# Editing an antibody Fv against antibiotic biosynthesis monooxygenase

The target was antibiotic biosynthesis monooxygenase: MAYVVQAVWTARDGEESAVADIVRIITPLSRQEPGNLGYQAHVSTDDPRRFMIYEQYVDAAAFEAHRASAHFQKYVVGDCLARLASREVVAYEPLDP

The starting Fv, numbered sequentially along each chain, was: VH: QVQLVQSGAEVKKPGASVKVSCKASGYTFTRYFMNWMRQAPGQGLEWMGWIIPITGKATYADKFQGRVTFTLDTSISTAYMELSRLRSDDTAVYYCARDDFGSDIDAEYWGQGTLVTVSS VL: DVVMTQSPLSLPVTLGQPASISCRSSQSLLSKNGNNPLHWYLQKPGQSPQLLIYLASKRFSGVPDRFSGSGSGTDFTLKISRVEAEDVGVYYCMQAYDFPPTFGQGTKLEIK

The predicted pose of the binder on its target:
Amino acid sequence: MAYVVQAVWTARDGEESAVADIVRIITPLSRQEPGNLGYQAHVSTDDPRRFMIYEQYVDAAAFEAHRASAHFQKYVVGDCLARLASREVVAYEPLDP
Amino acid sequence: QVQLVQSGAEVKKPGASVKVSCKASGYTFTRYFMNWMRQAPGQGLEWMGWIIPITGKATYADKFQGRVTFTLDTSISTAYMELSRLRSDDTAVYYCARDDFGSDIDAEYWGQGTLVTVSS
Amino acid sequence: DVVMTQSPLSLPVTLGQPASISCRSSQSLLSKNGNNPLHWYLQKPGQSPQLLIYLASKRFSGVPDRFSGSGSGTDFTLKISRVEAEDVGVYYCMQAYDFPPTFGQGTKLEIK
């Protein structure tokens, strides 16, 4: 059963372009992970600082592997998180597999 | 054109601290990760951690957690590595190395190295 | 951590002859797009390391075409088609796929 993650990132004022650049970099890297089933980032039509990332993994262990990856540690932990005003990450199971 | 110039060799006694500098030129300092590595005499390379200059966020290899601190002075494009409570097995050449942001190339430019000798 | 194992650790080579260095990882470095974040460095005597090959097979700028990299997953090879005197030094592989980055123990190439 797929392990689904929704991440909502809100950039601090003036950081929205840097966050978007980071998201564009980590998207293809995340999609290349053996346990990733999907990774798609979105920007709000109402607030250019608000990003939503829809992520799918084969299981929870694959999501932990994503967090342990060099690209996550480098670009998310090492850079992006400091540019955010808020961050929510919530896990789901598919309602209708 | 990218250059990383490190501070000179140091001799320290056990229990002391050492601070190695790495001055960067030829690129936008704040857009790249700076790695620190070391190499004990006759031994291989060991990754110590990295720091991103724009955030100041440092990440350390588990082995060095609690003994090493990475800092920056962005006004002079300089990164620092401080290692405390030195032991004789900390004798090594210490290197800074830059990653290219957003590319698939890691540690593409290295400093010349700084020999730190810890002797009683 | 991902363990990188190089062989041989010492490689004496006759000038002008080929050389081959192996690097094995304790887990696969293969991403779905076919890339392997596996890099090769040369440390010449008295110098800092310099990048030769990135992503297992791509030559870095300014690296002579006698150097080539190959392999995928867990097994990687660096080849020198004709060893020159300037190729003497210690060769390292490094993985940048999983955190933390890790190096192989090195292969010392010398002219016999």

All structures and binding effects described here were computed rather than measured.

## Step 1

With light-chain phenylalanine 99 changed to leucine, the binder was predicted to bind less readily than the starting design, which remained the reference (the best design so far). In CDR-L3, Phe99 had packed against target Gln73 and shared a backbone hydrogen bond with target Ala68. The variant could not be placed reliably, but the smaller leucine may have covered Gln73 less well.

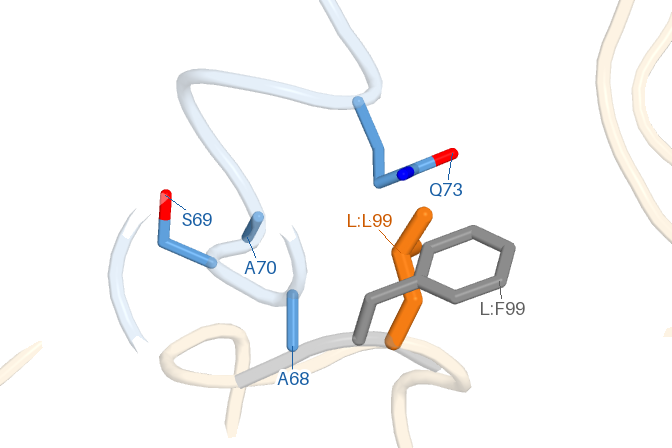
Light-chain phenylalanine 99 (gray) to leucine (orange), overlaid on the reference pose, with target Ala68 and Gln73 in blue. Only one of the repeated predictions is pictured each time, with dashes for its possible hydrogen bonds; the text counts only contacts that most of the models share.

## Step 2

The predicted verdict on heavy-chain aspartate 104 to leucine, light-chain asparagine 33 to threonine and light-chain aspartate 98 to serine was weaker binding. Asn33, in CDR-L1, had hydrogen-bonded to target Gln32, while both aspartates only grazed the target. Losing that bond was a plausible cause, although the variant's pose was uncertain and no edit was isolated.

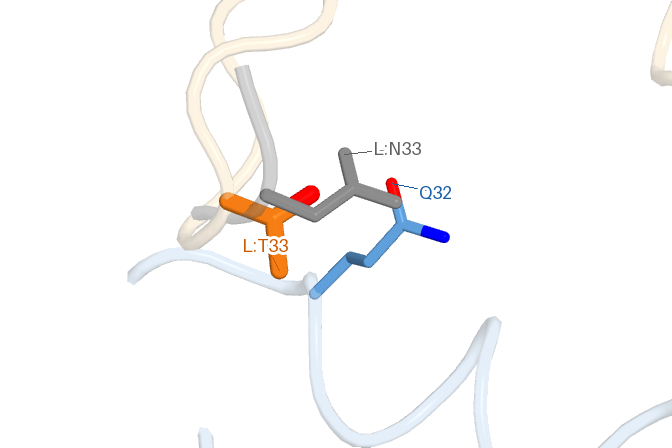
Light-chain asparagine 33 to threonine, beside target Gln32.

## Step 3

The modelled outcome of heavy-chain isoleucine 52 to histidine, heavy-chain phenylalanine 101 to asparagine and light-chain phenylalanine 99 to threonine was a destabilized complex. Ile52 had rested against target Asp79, Phe101 against target Ile25 and Tyr75, and Phe99 against target Gln73. No dependable pose emerged, but making three hydrophobic side chains polar probably sacrificed packing.

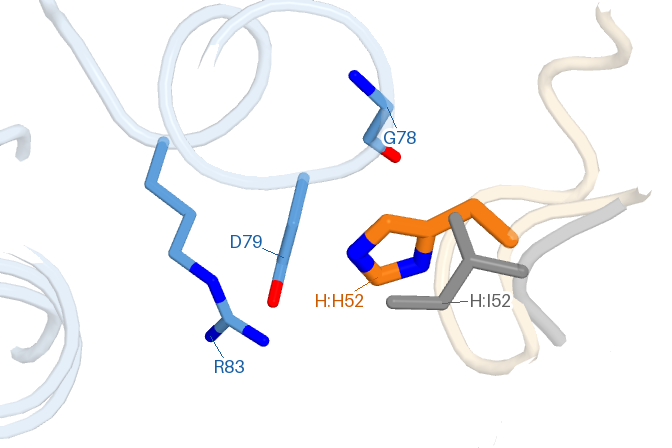
Heavy-chain isoleucine 52 to histidine, overlaid on the reference pose near target Gly78, Asp79 and Arg83.

## Step 4

Carrying heavy-chain glycine 102 to alanine, the modelled complex appeared less stable than the reference. The backbone of this CDR-H3 glycine had hydrogen-bonded to target Tyr75. The new contacts were unresolved, but even a methyl group may have crowded the site or disfavored a loop shape that glycine adopts easily.

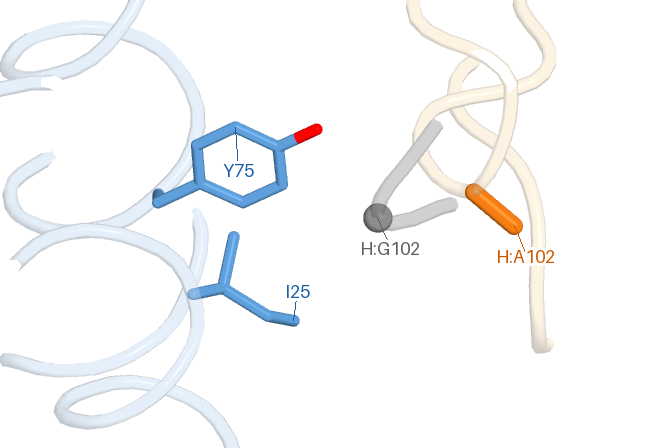
Heavy-chain glycine 102 to alanine, with target Ile25 and Tyr75.

## Step 5

Given heavy-chain aspartate 99 to phenylalanine and aspartate 100 to phenylalanine, the binder was expected to bind less readily. In CDR-H3, Asp99 had formed a salt bridge with target Lys74, whereas Asp100 made only marginal contact. The variant had no trustworthy pose, but an uncharged ring cannot replace a salt bridge, which suggested a reason.

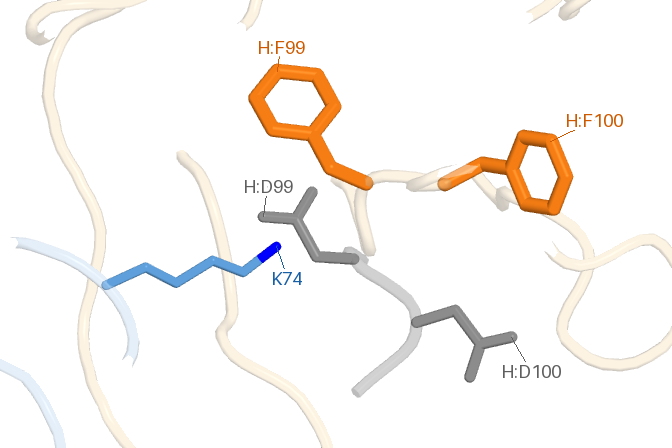
Heavy-chain aspartates 99 and 100 to phenylalanine, overlaid on the reference pose beside target Lys74.

## Step 6

For heavy-chain isoleucine 52 to phenylalanine with light-chain aspartate 98 to tyrosine, the computed verdict was improved binding, and both edits entered the reference. In CDR-H2, Phe52 lay against target Asp79, as isoleucine had. Tyr98, like the aspartate before it, only brushed target Ala68, Ser69 and Ala70. These unchanged contacts did not explain the gain or show which edit supplied it.

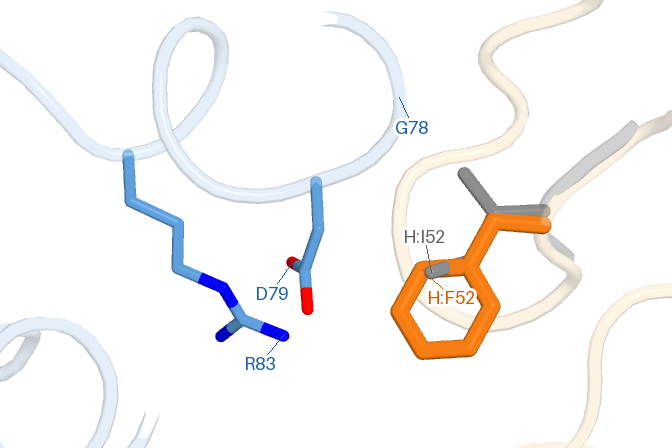
Heavy-chain isoleucine 52 to phenylalanine, with target Gly78, Asp79 and Arg83.

## Step 7

Together, heavy-chain glycine 102 to leucine, heavy-chain aspartate 106 to tyrosine and light-chain serine 31 to proline were predicted to destabilize the complex. Tyr106 packed against target Lys74 and hydrogen-bonded to the backbone of target Ala70, but gave up the aspartate's salt bridge to Lys74. Pro31 kept serine's contact with target Gln32.

Target Tyr75 lost its backbone partner at heavy-chain position 102 and its packing with heavy-chain Phe101, bonding instead to the backbone of heavy-chain Ser103. The new contacts apparently did not repay the losses.

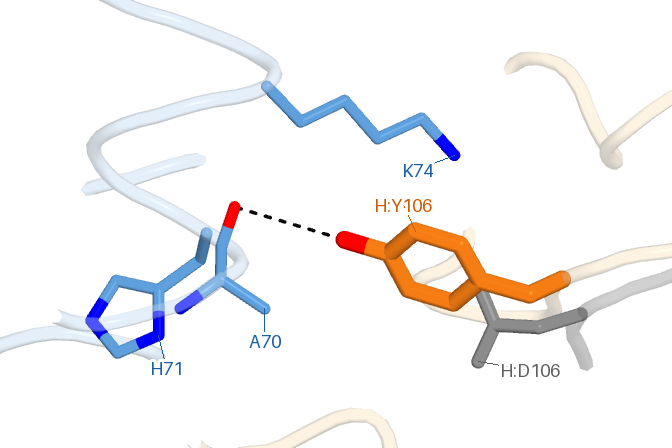
Heavy-chain aspartate 106 to tyrosine, with target Ala70, His71 and Lys74.

## Step 8

With heavy-chain threonine 55 to isoleucine and aspartate 100 to asparagine, the modelled complex appeared about as stable as the reference, so neither edit was kept. Ile55 preserved the packing against target Asp79 and Ala82 but lacked threonine's hydrogen bond to the backbone of target Gly78. Position 100 stayed peripheral. Neither that bond nor the Asp100 charge seemed essential, though opposing effects could have cancelled.

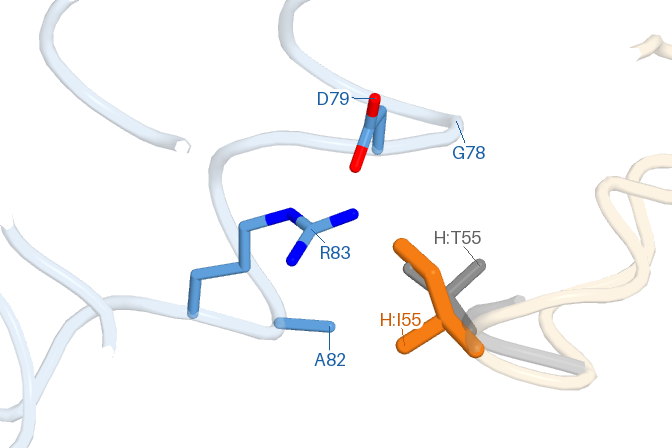
Heavy-chain threonine 55 to isoleucine, with target Gly78, Asp79 and Ala82.

## Step 9

After heavy-chain aspartate 99 to arginine and light-chain tyrosine 98 to phenylalanine, the binder was predicted to bind far less readily. The light-chain edit removed a hydroxyl at the interface's edge, while the heavy-chain edit reversed the charge of a salt-bridge partner of target Lys74. Repulsion was the likelier cause, though there was no reliable pose to confirm it.

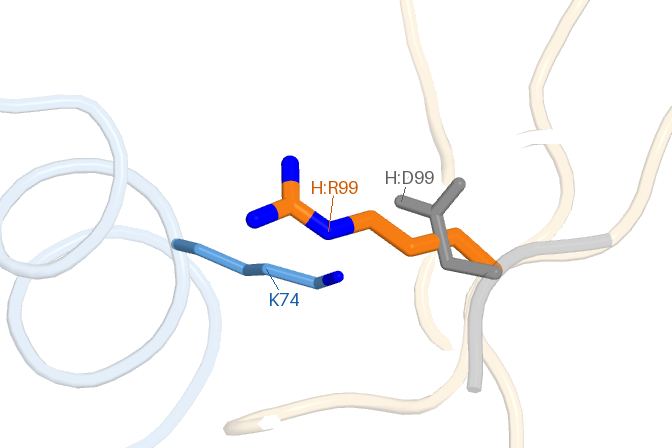
Heavy-chain aspartate 99 to arginine, overlaid on the reference pose beside target Lys74.

## Step 10

The computed verdict on light-chain lysine 32 to serine and asparagine 33 to leucine was much weaker binding. Lys32 had stretched across target Gln32, Glu33 and Pro34, hydrogen-bonding to the target backbone at Gln32 and Asn36. Asn33 had also leaned on Gln32. The variant's placement was uncertain, but serine was probably too short to reproduce lysine's reach, and leucine may have suited this polar patch poorly.

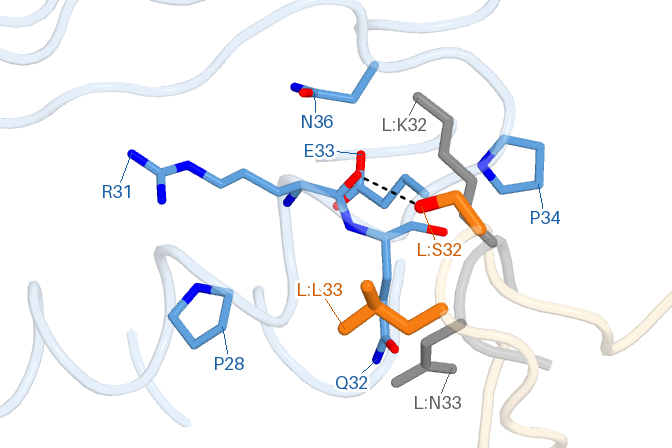
Light-chain lysine 32 to serine and asparagine 33 to leucine, with target Gln32, Glu33, Pro34 and Asn36.

## Step 11

The predicted outcome of heavy-chain phenylalanine 101 to valine and light-chain tyrosine 97 to aspartate was a less stable complex. Val101 made no lasting contact where the ring had reached target Ile25 and Tyr75. Asp97 kept the backbone hydrogen bond with target Ala70. Elsewhere, light-chain Lys32 gained a bond to the backbone of target Arg31, and heavy-chain Thr55 lost contact with target Ala82. Removing either ring could have been costly.

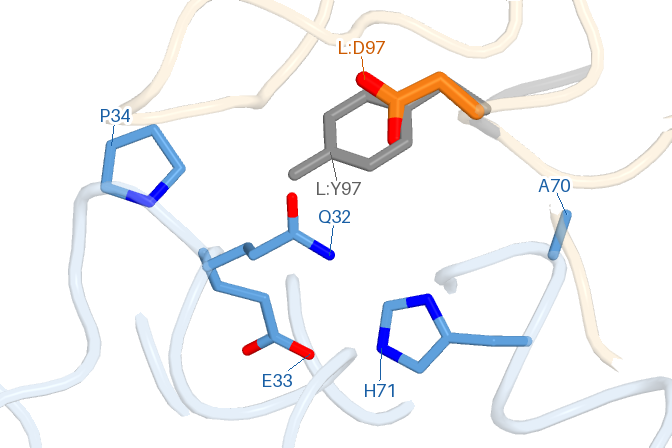
Light-chain tyrosine 97 to aspartate, with target Pro34, Ala70 and His71.

## Step 12

Carrying light-chain tyrosine 98 to arginine and phenylalanine 99 to isoleucine, the computed complex appeared less stable than the reference. Arg98 stayed at the fringe. Ile99 retained the backbone bond with target Ala68 and the packing against Gln73, and also reached Ala70. The contacts did not account for the decline, although it fitted the preference for a ring suggested by step 1.

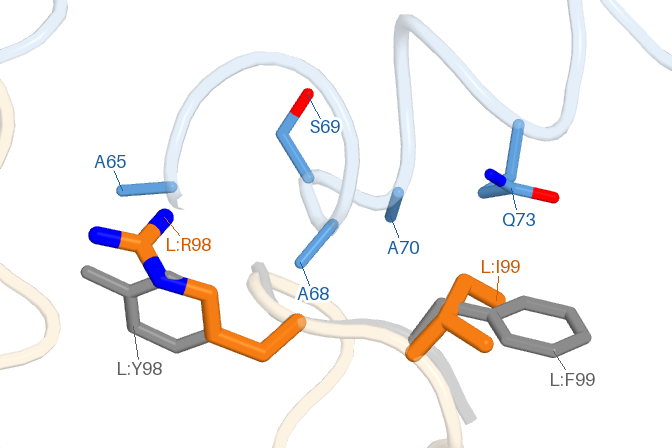
Light-chain tyrosine 98 to arginine and phenylalanine 99 to isoleucine, with target Ala68, Ser69, Ala70 and Gln73.

## Step 13

With heavy-chain phenylalanine 52 to alanine and glycine 102 to tyrosine, the binder was expected to bind less readily. Ala52 no longer reached target Asp79, and Tyr102 lost the backbone bond to target Tyr75. Heavy-chain Thr55 also released target Gly78 and Asp79, and heavy-chain Phe101 left target Ile25. Shrinking one residue while enlarging the other seemed to unsettle both loops.

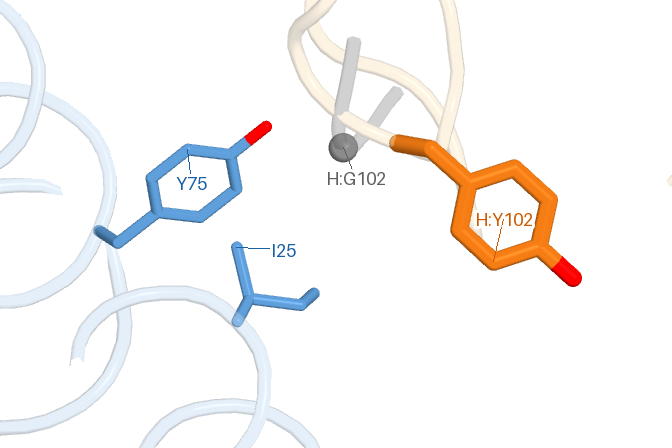
Heavy-chain glycine 102 to tyrosine, with target Ile25 and Tyr75.

## Step 14

For heavy-chain isoleucine 54 to aspartate, the predicted verdict was greatly improved binding, and the variant became the reference. In CDR-H2, Ile54 had scarcely met target Arg83, whereas Asp54 formed a salt bridge with it. Because the edit came alone, the gain belonged to it, most likely through that charge pairing. It came even though heavy-chain Phe101 lost its packing against target Ile25 and Tyr75.

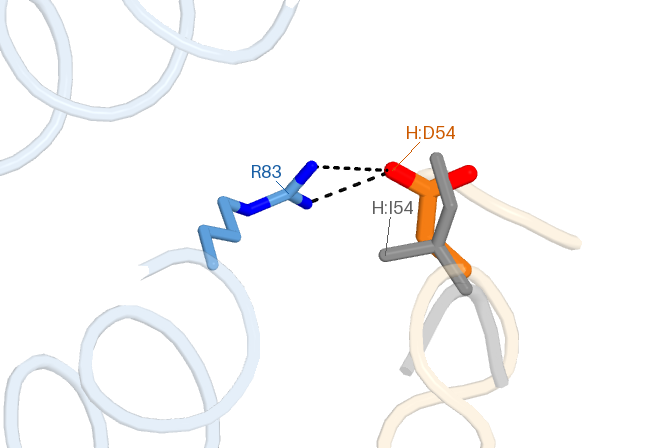
Heavy-chain isoleucine 54 to aspartate, beside target Arg83.

## Step 15

Reverting heavy-chain phenylalanine 52 to isoleucine destabilized the modelled complex. Both side chains lay against target Asp79, but other heavy-chain contacts shifted: Trp50 lost target Gln73, Thr55 traded target Ala82 for Arg83, and Phe101 regained target Ile25 and Tyr75. These mixed changes offered no clear explanation. Still, the lone edit showed that phenylalanine was favored here, perhaps for its broader surface, which step 6 could not establish.

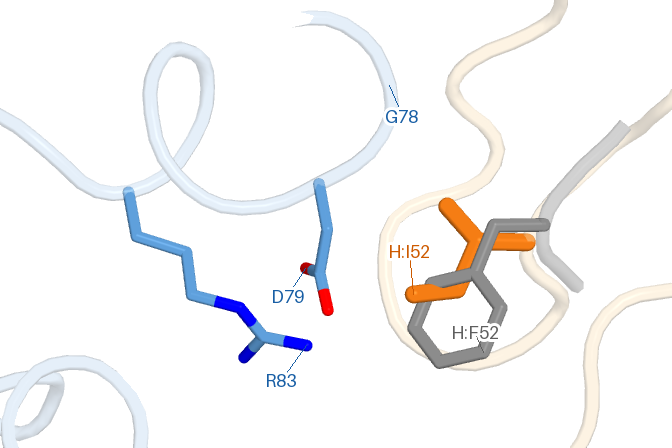
Heavy-chain phenylalanine 52 to isoleucine, with target Gly78, Asp79 and Arg83.

## Step 16

Bearing heavy-chain glycine 102 to tyrosine and light-chain alanine 96 to glutamate, the predicted complex appeared less stable than the reference. Tyr102 exchanged the backbone bond to target Tyr75 for packing against target Ile25. Glu96 only skimmed target Ala70, as alanine had, and brushed Lys74. Every variant lacking Gly102 had fared worse, making that edit the likelier cause.

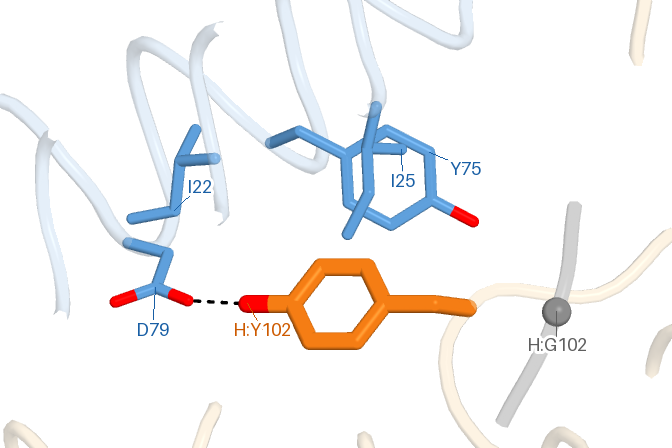
Heavy-chain glycine 102 to tyrosine, with target Ile22, Ile25, Tyr75 and Asp79.

## Step 17

Given heavy-chain phenylalanine 101 to tyrosine, heavy-chain serine 103 to valine and light-chain serine 31 to leucine, the binder was predicted to bind more readily, and all three edits were kept. Where the reference's Phe101 only grazed target Tyr75, Tyr101 packed against target Ile25 and Tyr75 and hydrogen-bonded to Asp79.

Val103 largely gave up serine's contacts with target Leu29 and Tyr75, Leu31 stayed against target Gln32, and light-chain Tyr97 gained contact with target His71. Tyrosine's ring and hydroxyl plausibly suited the partly hydrophobic, partly acidic site around heavy-chain position 101, but none of these edits was tested alone.

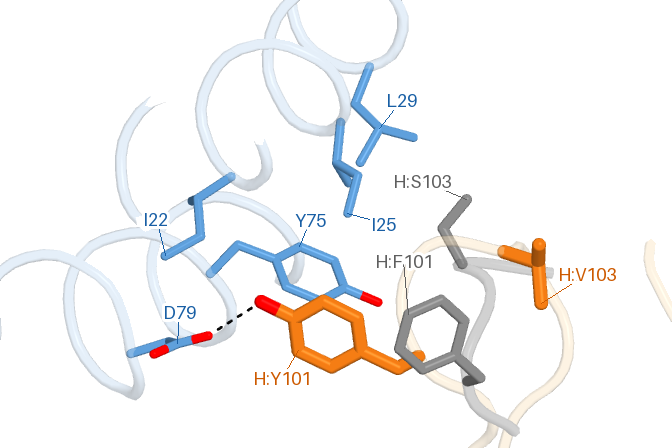
Heavy-chain phenylalanine 101 to tyrosine and serine 103 to valine, with target Ile25, Leu29, Tyr75 and Asp79.

## What the predictions favored

The step 17 design was the best overall, with a confidently modelled interface and far better predicted binding than the start. It carried heavy-chain Phe52, Asp54, Tyr101 and Val103, and light-chain Leu31 and Tyr98.

Its sequence was: VH: QVQLVQSGAEVKKPGASVKVSCKASGYTFTRYFMNWMRQAPGQGLEWMGWIFPDTGKATYADKFQGRVTFTLDTSISTAYMELSRLRSDDTAVYYCARDDYGVDIDAEYWGQGTLVTVSS VL: DVVMTQSPLSLPVTLGQPASISCRSSQSLLLKNGNNPLHWYLQKPGQSPQLLIYLASKRFSGVPDRFSGSGSGTDFTLKISRVEAEDVGVYYCMQAYYFPPTFGQGTKLEIK

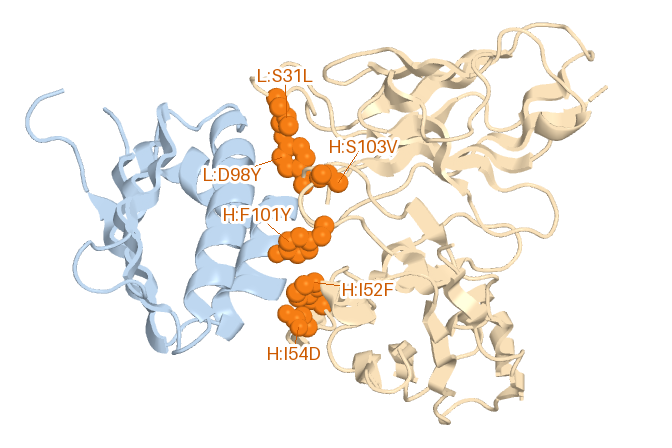
The final complex, with the target pale blue, the binder pale orange and side chains that differ from the start as orange spheres.

The predictions favored acidic partners for the target's basic helix residues: heavy-chain Asp54 for Arg83, and heavy-chain Asp99 and Asp106 for Lys74. Around these they favored aromatic packing, with heavy-chain Phe52 against target Asp79, light-chain Phe99 against target Gln73 and, less certainly, heavy-chain Tyr101 across target Ile25, Tyr75 and Asp79. Heavy-chain Phe33 and Trp50, never edited, also packed against target Lys74.

The favored designs kept a glycine at heavy-chain position 102, its backbone bonded to target Tyr75. They also kept light-chain Lys32 and Asn33, a long side chain and a polar one, around target Gln32.

The predictions argued against any side chain at heavy-chain position 102 and against replacing the interface rings with smaller residues. On the evidence of combined edits, they also disfavored removing or reversing the charges facing target Lys74, or shortening light-chain Lys32.